# Side-chain swaps in a minibinder against NreC

The target is the oxygen regulatory protein NreC from Burkholderiaceae, possibly a single domain of it.

Target sequence: MTRVMIADDHAVVRDGLKHILEGAGKFDVVGEAADGAAIPLIVNDCAPNVLLLDLSMPGRSGLELIRLLRESHPALRILVLTMHSEEQYIVRAFQAGAAGYLTKESAADELVTAINHVAVGGTYVSQSIAGKLASSFLGNSDDVPHRRLSNRELEVYRRLVRGELLTTIADALCVSPKTVSTYKMRLMEKMQMPNEVQLVRYALRHHLFDDGDNL

Starting binder sequence: DDAISDFLTKLMVILHALAFNSKNEEDVLKKAIGLPEKVLEKNKNESIKEIAQVFLDLFKAASKSSDKKKALKKIMDKLSKLAKKFAKEREKRQ

The predicted pose of the binder on its target:
């Protein structure tokens, strides 16, 4: 039985994923988390083989969490399951140590196959994601300014685009509002964008944080 | 730098996807050759083009090998090792 933990802040998503896994058999859902801060403790308690991780959960940054868990639990296979399909998120997830990357749209068709593949040490990515990465070779991704952002700066950027106030971001990241303001200043400098309106416009135009499918 | 790390990671992930979804190693190698060829044609970064040329030569040699499965596995292992090395170096800069 492959021991699976599900980390997503939406109960409907977790229930849907459990339904898919129950229907396939040979999986044991040993834990769930709705908050990124709780994940390391639950991983210790449940000892999963595979973690299904949403990158946009409240609490800790999903990318930083992958790195943390890779260091503390090197046998744990992390399968990212998220609405994010932007190239830099995919690349950074694998750089942090993810074993696979799957969009939530693909889960009904690909989840069981993906878990089975990563559980035996494989690397999994859906054909749609592989196609997106291959297309970037044609687009010359060297000129993409958001590549230069740190994972912290990228997380602050994502939260700014979602309309979160600096104090809300500070609480979520467990830092001071001054520290968030410093991250905002650094990301604006690296992006070469003088104001928040330009940051938001760029993110929407390039679908950087496509958490919503309508904007 | 970050561009090299991103390139190696993307190539690694795409190659794994090709290996998983393709009929056989010959089909994997045929498709894999196209990736560095496009990079050499269109990319402006000389360091990335040098790396692309190395992998292009490796894929072409593997496509002519008597044991394509073994040759492809060696390339995938080398690529995974390089991608991990450069990913660690990127982590240290952040």
């Amino acid at each position: 039985m492959t021991r699976v933990m599900i980390a997503d802040d939406h109960a409907v998503v977790r229930d849907g994923l459990k339904h898919i896994l129950e229907g396939a058999g040979k999986f044991d859902v040993v834990g769930e988390a709705a908050d990124g801060a709780a994940i390391p403790l639950i991983v210790n308690d449940c000892a999963p083989n595979v973690l299904l991780l949403d990158l946009s959960m409240p609490g800790r940054s999903g990318l930083e969490l992958i790195r943390l868990l890779r260091e503390s639990h090197p046998a744990l296979r992390i399968l990212v399951l998220t609405m994010h399909s932007e190239e830099q998120y995919i690349v950074r997830a694998f750089q942090a140590g993810a074993a696979g990357y799957l969009t939530k749209e693909s889960a009904a068709d690909e989840l069981v196959t993906a878990i089975n593949h990563v559980a035996v040490g494989g690397t999994y990515v859906s054909q749609s994601i592989a196609g997106k990465l291959a297309s970037s070779f044609l687009g010359n991704s060297d000129d993409v300014p958001h590549r230069r952002l740190s994972n912290r700066e990228l997380e602050v950027y994502r939260r700014l685009v979602r309309g979160e106030l600096l104090t809300t971001i500070a609480d979520a990241l467990c830092v001071s509002p001054k520290t968030v303001s410093t991250y905002k200043m650094r990301l604006m400098e690296k992006m070469q964008m003088p104001n928040e309106v330009q940051l938001v416009r760029y993110a929407l135009r390039h679908h950087l944080f496509d958490d919503g499918d309508n904007l | 730098d970050d561009a090299i790390s991103d390139f190696l990671t993307k190539l690694m992930v795409i190659l794994h996807a090709l290996a998983f979804n393709s009929k056989n190693e010959e089909d994997v190698l045929k498709k894999a050759i196209g990736l560095p060829e496009k990079v050499l044609e269109k990319n402006k970064n000389e360091s990335i083009k040098e790396i692309a040329q190395v992998f292009l030569d490796l894929f072409k040699a593997a496509s002519k090998s008597s044991d394509k499965k073994k040759a492809l596995k060696k390339i995938m292992d080398k690529l995974s090792k390089l991608a991990k090395k450069f990913a660690k170096e990127r982590e240290k800069r952040q």

All structures and outcomes here are computed predictions, untested by experiment.

## N21S and L35K

The variant with N21S and L35K was a poorer predicted binder than the starting design, which remained the reference. In the binder's first helix, N21 had hydrogen-bonded to target Q127, which the shorter serine only grazed. In the second helix, K35 still lay against target F137, but brought a charge to a hydrophobic contact. Either swap could have been responsible.

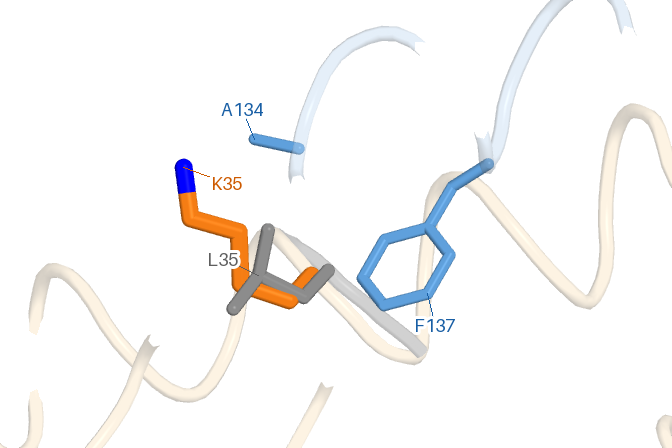
L35K near target A134 and F137, with the old side chain gray, the new one orange and target residues blue. In every panel, a dashed line is a polar contact in that particular model; the text goes by what most predictions agree on, which may be fewer bonds.

## T9M and K10E

With T9M and K10E, both in the first helix, predicted binding was sharply reduced. M9 added a contact with target F94. E10 traded lysine's salt bridge to target E87 for one to R147, leaving it near E87's like charge. Binder D6 also lost several contacts, so charge reversal alone could not be blamed.

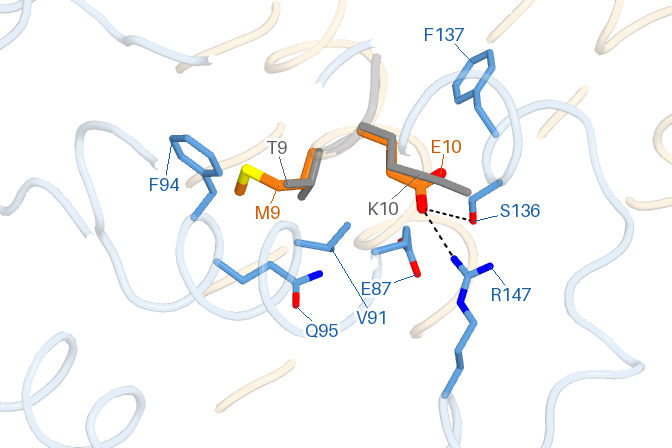
K10E and T9M among target E87, V91, F94 and R147.

## K10Q, I14L, F20Q and R90F

Together, K10Q, I14L, F20Q and R90F came out behind in the prediction. Q10 kept a hydrogen bond to target E87, and L14 kept isoleucine's partners. Q20, however, gave up the ring's packing on target T113 and H117, while F90 in the fourth helix could not replace arginine's hydrogen bonds. These losses probably outweighed Q20's new bond to the target backbone.

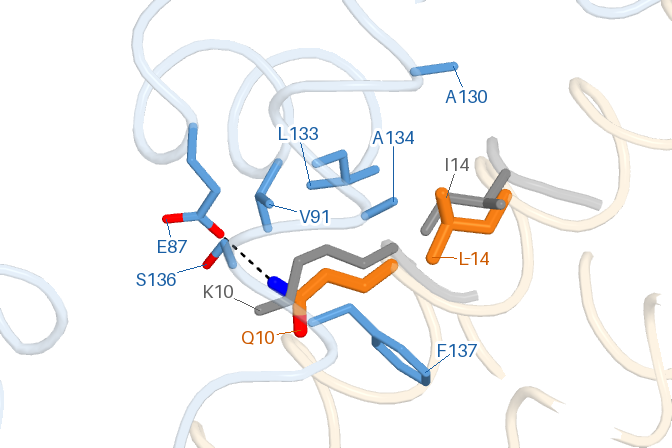
K10Q and I14L near target E87, L133 and F137.

## T9Q, V13Y and N45H

Combining T9Q, V13Y and N45H gave a much poorer predicted binder, with no reliable docking position. V13 had nestled against target F94, V125 and L133, where tyrosine may have been too bulky, though this variant did not isolate it.

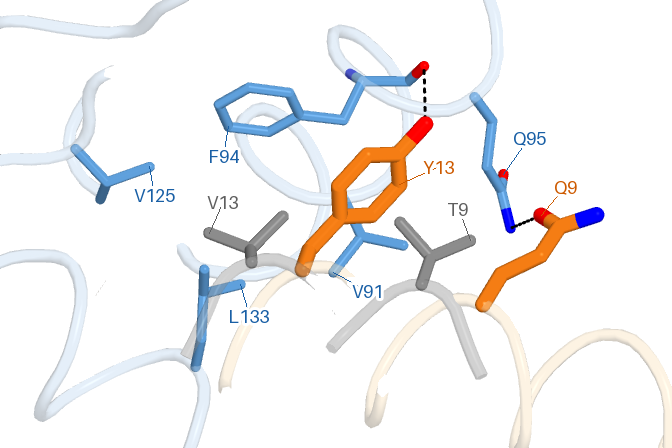
V13Y and T9Q near target V91, F94, V125 and L133.

## A87L and E91V

Swapping in A87L and E91V, both in the fourth helix, reduced predicted binding. L87 rested on target Q95 just as alanine had. Binder E91 had both packed against and formed a salt bridge with target R67, whereas valine, perhaps too short, held no lasting contact.

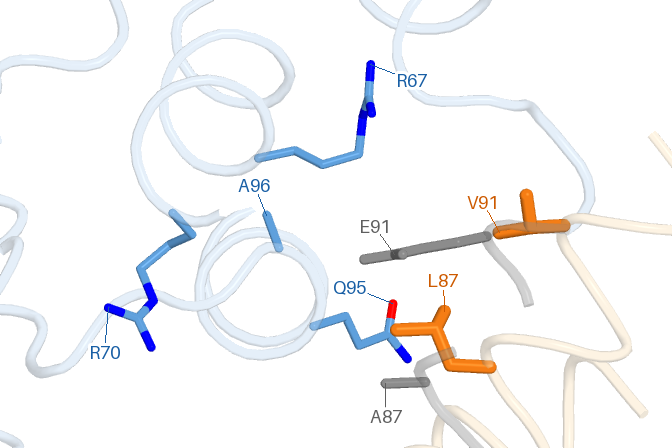
E91V and A87L near target R67 and Q95.

## T9L, N21Y, V39Y and E91Q

The variant carrying T9L, N21Y, V39Y and E91Q came out far behind in the prediction. Its placement was too uncertain to show why. Two small side chains, facing target Q127 and F137, had become tyrosines, so crowding was one possibility.

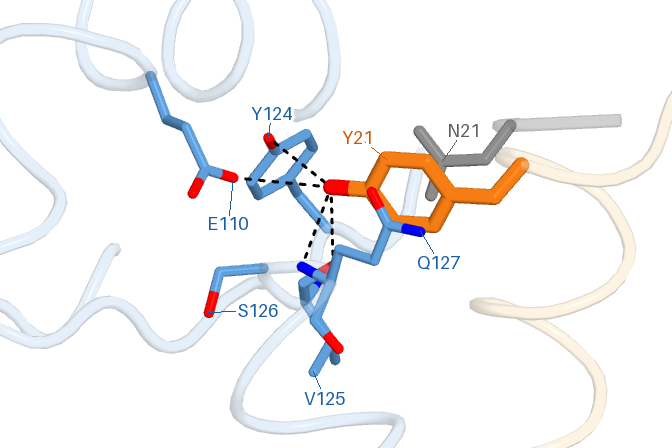
N21Y near target Y124, V125 and Q127.

## I48D and E91L

I48D with E91L left predicted binding essentially unchanged, and the reference stayed. I48, in the third helix, had hardly reached the target. L91 lost the salt bridge but still packed on target R67, suggesting that nonpolar contact with arginine could substitute for charge pairing.

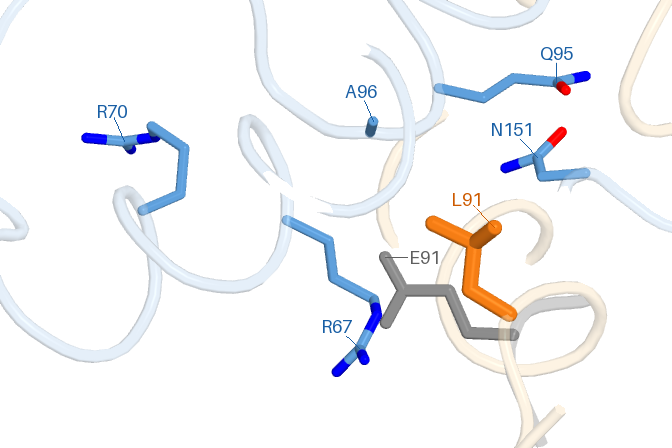
E91L near target R67, R70 and Q95.

## K10Y, K38Q, K44R and E91Q

The swaps K10Y, K38Q, K44R and E91Q made a poorer predicted binder. Y10 hydrogen-bonded to target R147 but lost the pairing with E87, while binder D6 lost its salt bridge to R147. Q91 also gave up a salt bridge, and positions 38 and 44 changed little. The rearrangement around R147 may have been the cost.

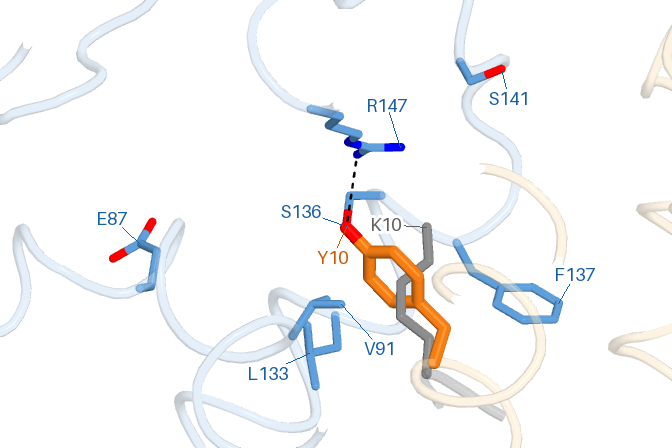
K10Y among target E87, F137 and R147.

## L11M, F20T and N43L

Predicted binding was greatly reduced by L11M, F20T and N43L. M11 slipped away from target F137, and little T20 only brushed the surface that phenylalanine had covered at target T113, H117 and Y124. Loop position 43 stayed marginal. Lost hydrophobic packing was the likely explanation.

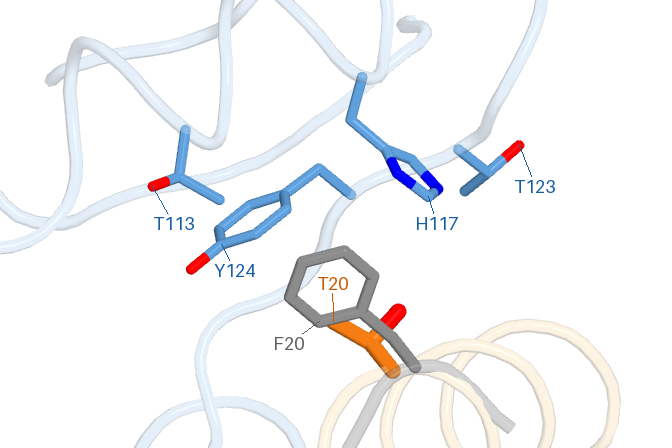
F20T near target T113, H117 and Y124.

## K10L and A87G

K10L paired with A87G fell far behind in the prediction, and no dependable complex emerged. Leucine could not make lysine's polar contacts with target E87 and S141. Glycine removed the methyl group that met target Q95 and may have loosened the helix.

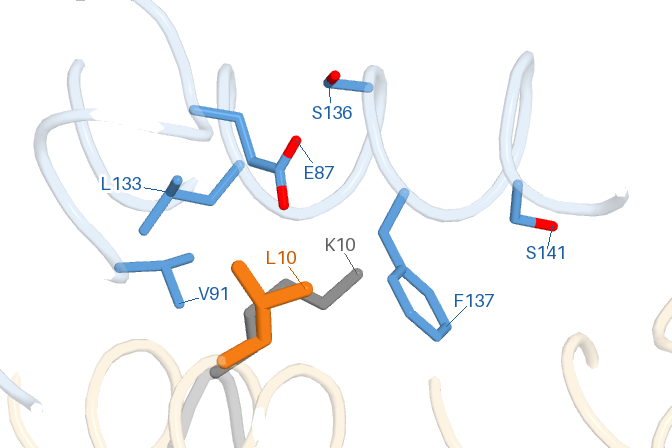
K10L near target E87, F137 and S141.

## K10Q, V13Y, F20W and K44R

With K10Q, V13Y, F20W and K44R, the variant was a far poorer predicted binder. Its position on the target was unresolved, as with the earlier V13Y variant. That strengthened the suspicion that position 13 had no room for tyrosine, without proving it.

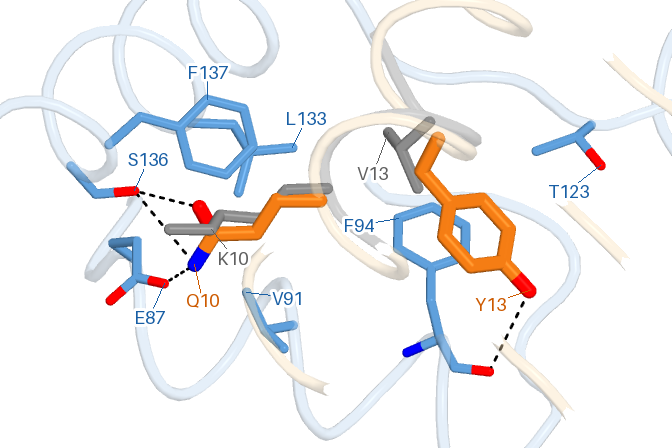
K10Q and V13Y near target E87, F94 and L133.

## V13I and A17Y

V13I and A17Y improved predicted binding, and this variant became the reference. I13 kept valine's three partners. A17 had scarcely reached target V125 and A130, whereas tyrosine packed against both and against Q127. Filling that space along the first helix was the most plausible source of the gain.

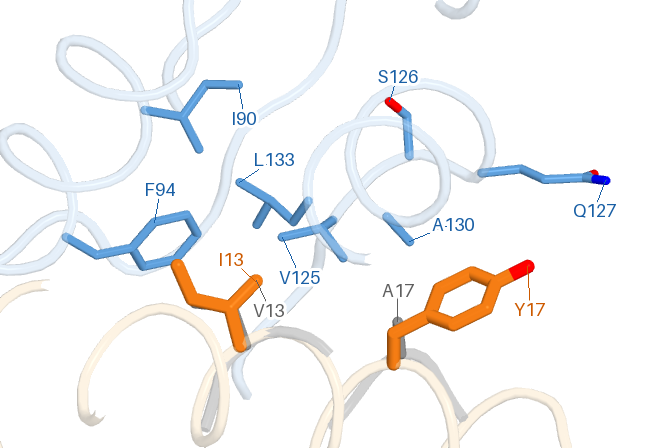
V13I and A17Y near target F94, V125, Q127 and A130.

## D2H, K10E, I14L and N43R

Adding D2H, K10E, I14L and N43R gave a better predicted binder, and all four were carried forward. H2 packed on target R147 and R148, which aspartate had largely missed. E10 formed a salt bridge with R147, and L14 extended its packing to target A130. From its loop, R43 reached the target's F137 backbone and paired with D142.

Credit could not be divided among them. K10E had earlier accompanied a large setback, so its value apparently depended on the surrounding sequence. In the reference used here, K10 had already lost its salt bridge to target E87.

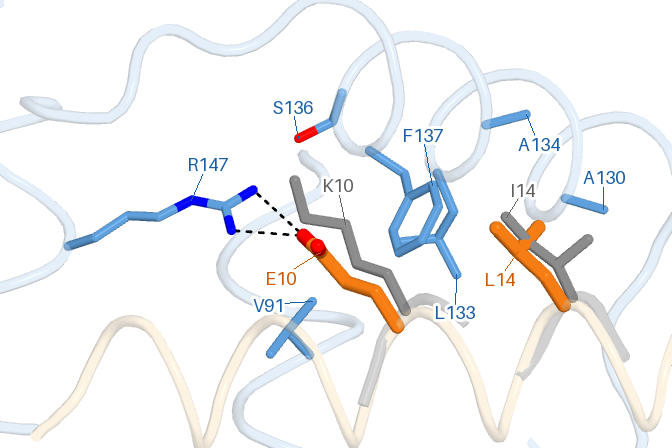
K10E and I14L near target A130, F137 and R147.

## H2Y and H16P

H2Y and H16P put the variant far behind the reference in the prediction, with no trustworthy binding position. H16 had packed on target T123 from within the first helix. Proline lacks the backbone hydrogen a helix needs, making it the likelier culprit, although Y2 was not tested alone.

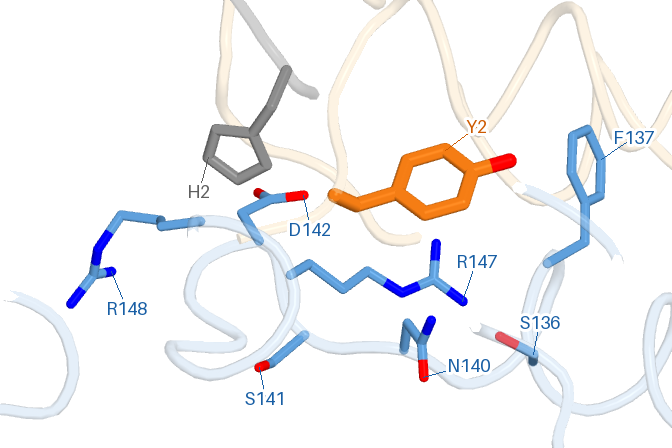
H2Y, laid onto the reference's pose, near target R147 and R148.

## L14V, L35R and V39A

After L14V, L35R and V39A, predicted binding was much reduced. L14 had spanned target A130, L133, A134 and F137, but valine merely skimmed L133. R35 still touched F137, while A39 no longer held it and binder R43 lost its backbone hydrogen bond. The smaller side chains probably left this hydrophobic patch underfilled.

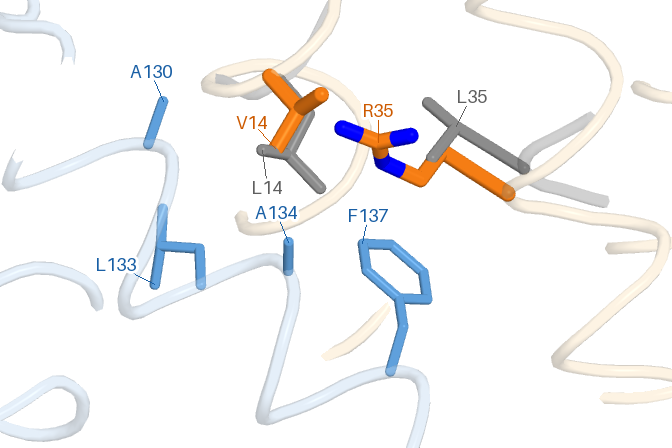
L14V and L35R near target A130, L133, A134 and F137.

## L11F, I13V and E91L

The variant with L11F, I13V and E91L came out ahead in the prediction and became the reference. F11 set an aromatic ring against target F137, plausibly a snugger fit than leucine. V13 retained the same partners, and L91 packed on target R67 without a salt bridge. Elsewhere, binder E10 and Q94 gained hydrogen bonds to target S136 and the N151 backbone. Reverting position 13 without a setback supported Y17 as the source of the earlier gain.

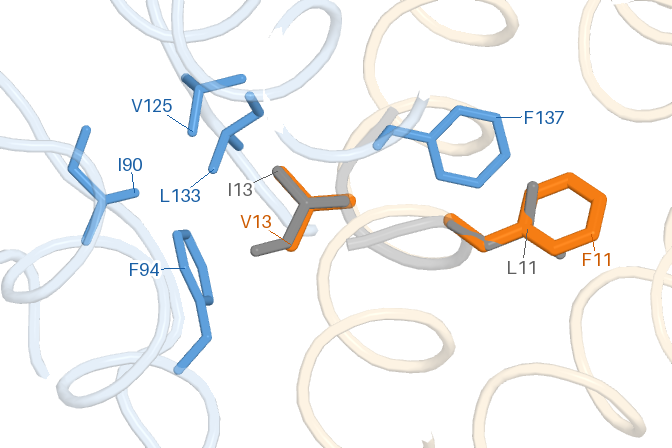
I13V and L11F near target F94, V125, L133 and F137.

## S5Q, F7I, E10N and L14M

S5Q, F7I, E10N and L14M yielded a far poorer predicted binder. Q5 lost serine's hydrogen bond to target Q95, and neutral N10 lost the salt bridge to R147. At target F137, I7 replaced an aromatic partner and M14 withdrew. A few new contacts elsewhere apparently did not compensate.

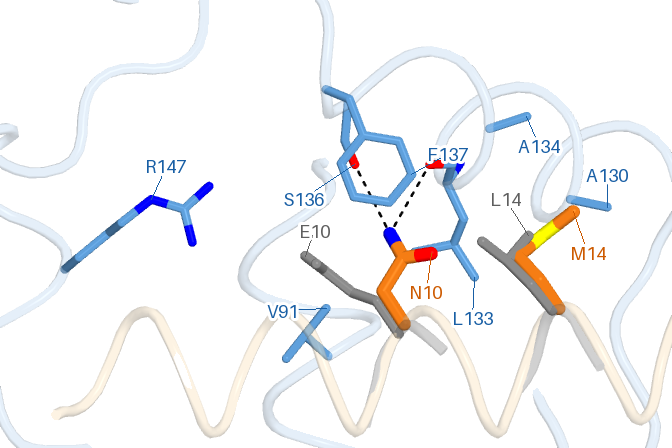
E10N and L14M near target L133, F137 and R147.

## What the predictions favor against NreC

The best design was the variant from L11F, I13V and E91L. It was a far better predicted binder than the start, had a confidently modelled interface, and carried D2H, K10E, L11F, I14L, A17Y, N43R and E91L overall.

Final binder sequence: DHAISDFLTEFMVLLHYLAFNSKNEEDVLKKAIGLPEKVLEKRKNESIKEIAQVFLDLFKAASKSSDKKKALKKIMDKLSKLAKKFAKERLKRQ

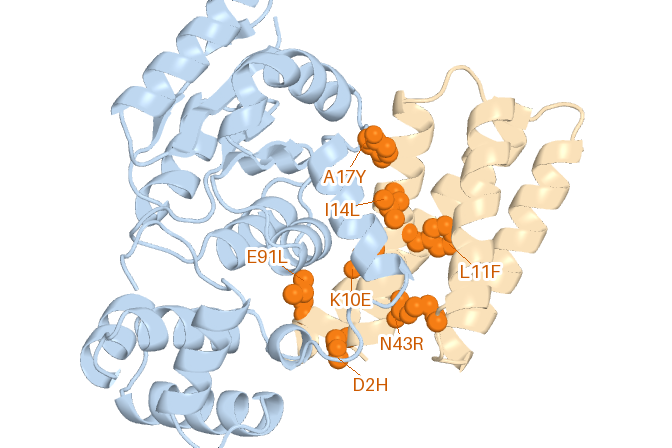
The final complex, with the target pale blue, the binder pale orange and side chains that differ from the start as orange spheres.

The predictions favored a first helix rich in hydrophobic side chains. Binder F7, F11 and L14, helped by L35 and V39, surrounded target F137. Position 13 suited valine or isoleucine against target F94, V125 and L133, while aromatic rings at 17 and 20 covered the surfaces around target A130 and Y124.

Polar contacts framed this core. Acidic binder residues at 6 and 10 paired with target R147, with H2 packed alongside. Binder S5, D6 and R90 hydrogen-bonded to target Q95, and R43 to the target backbone. At binder position 91, leucine packing on target R67 appeared sufficient without a charge.

Since swaps always came in groups, the cautions are inferences. The predictions argued against shrinking binder positions 14, 20 or 39, placing tyrosine at 13, or putting proline in the first helix. Every variant that replaced T9 or put a neutral residue at position 10 also came out behind.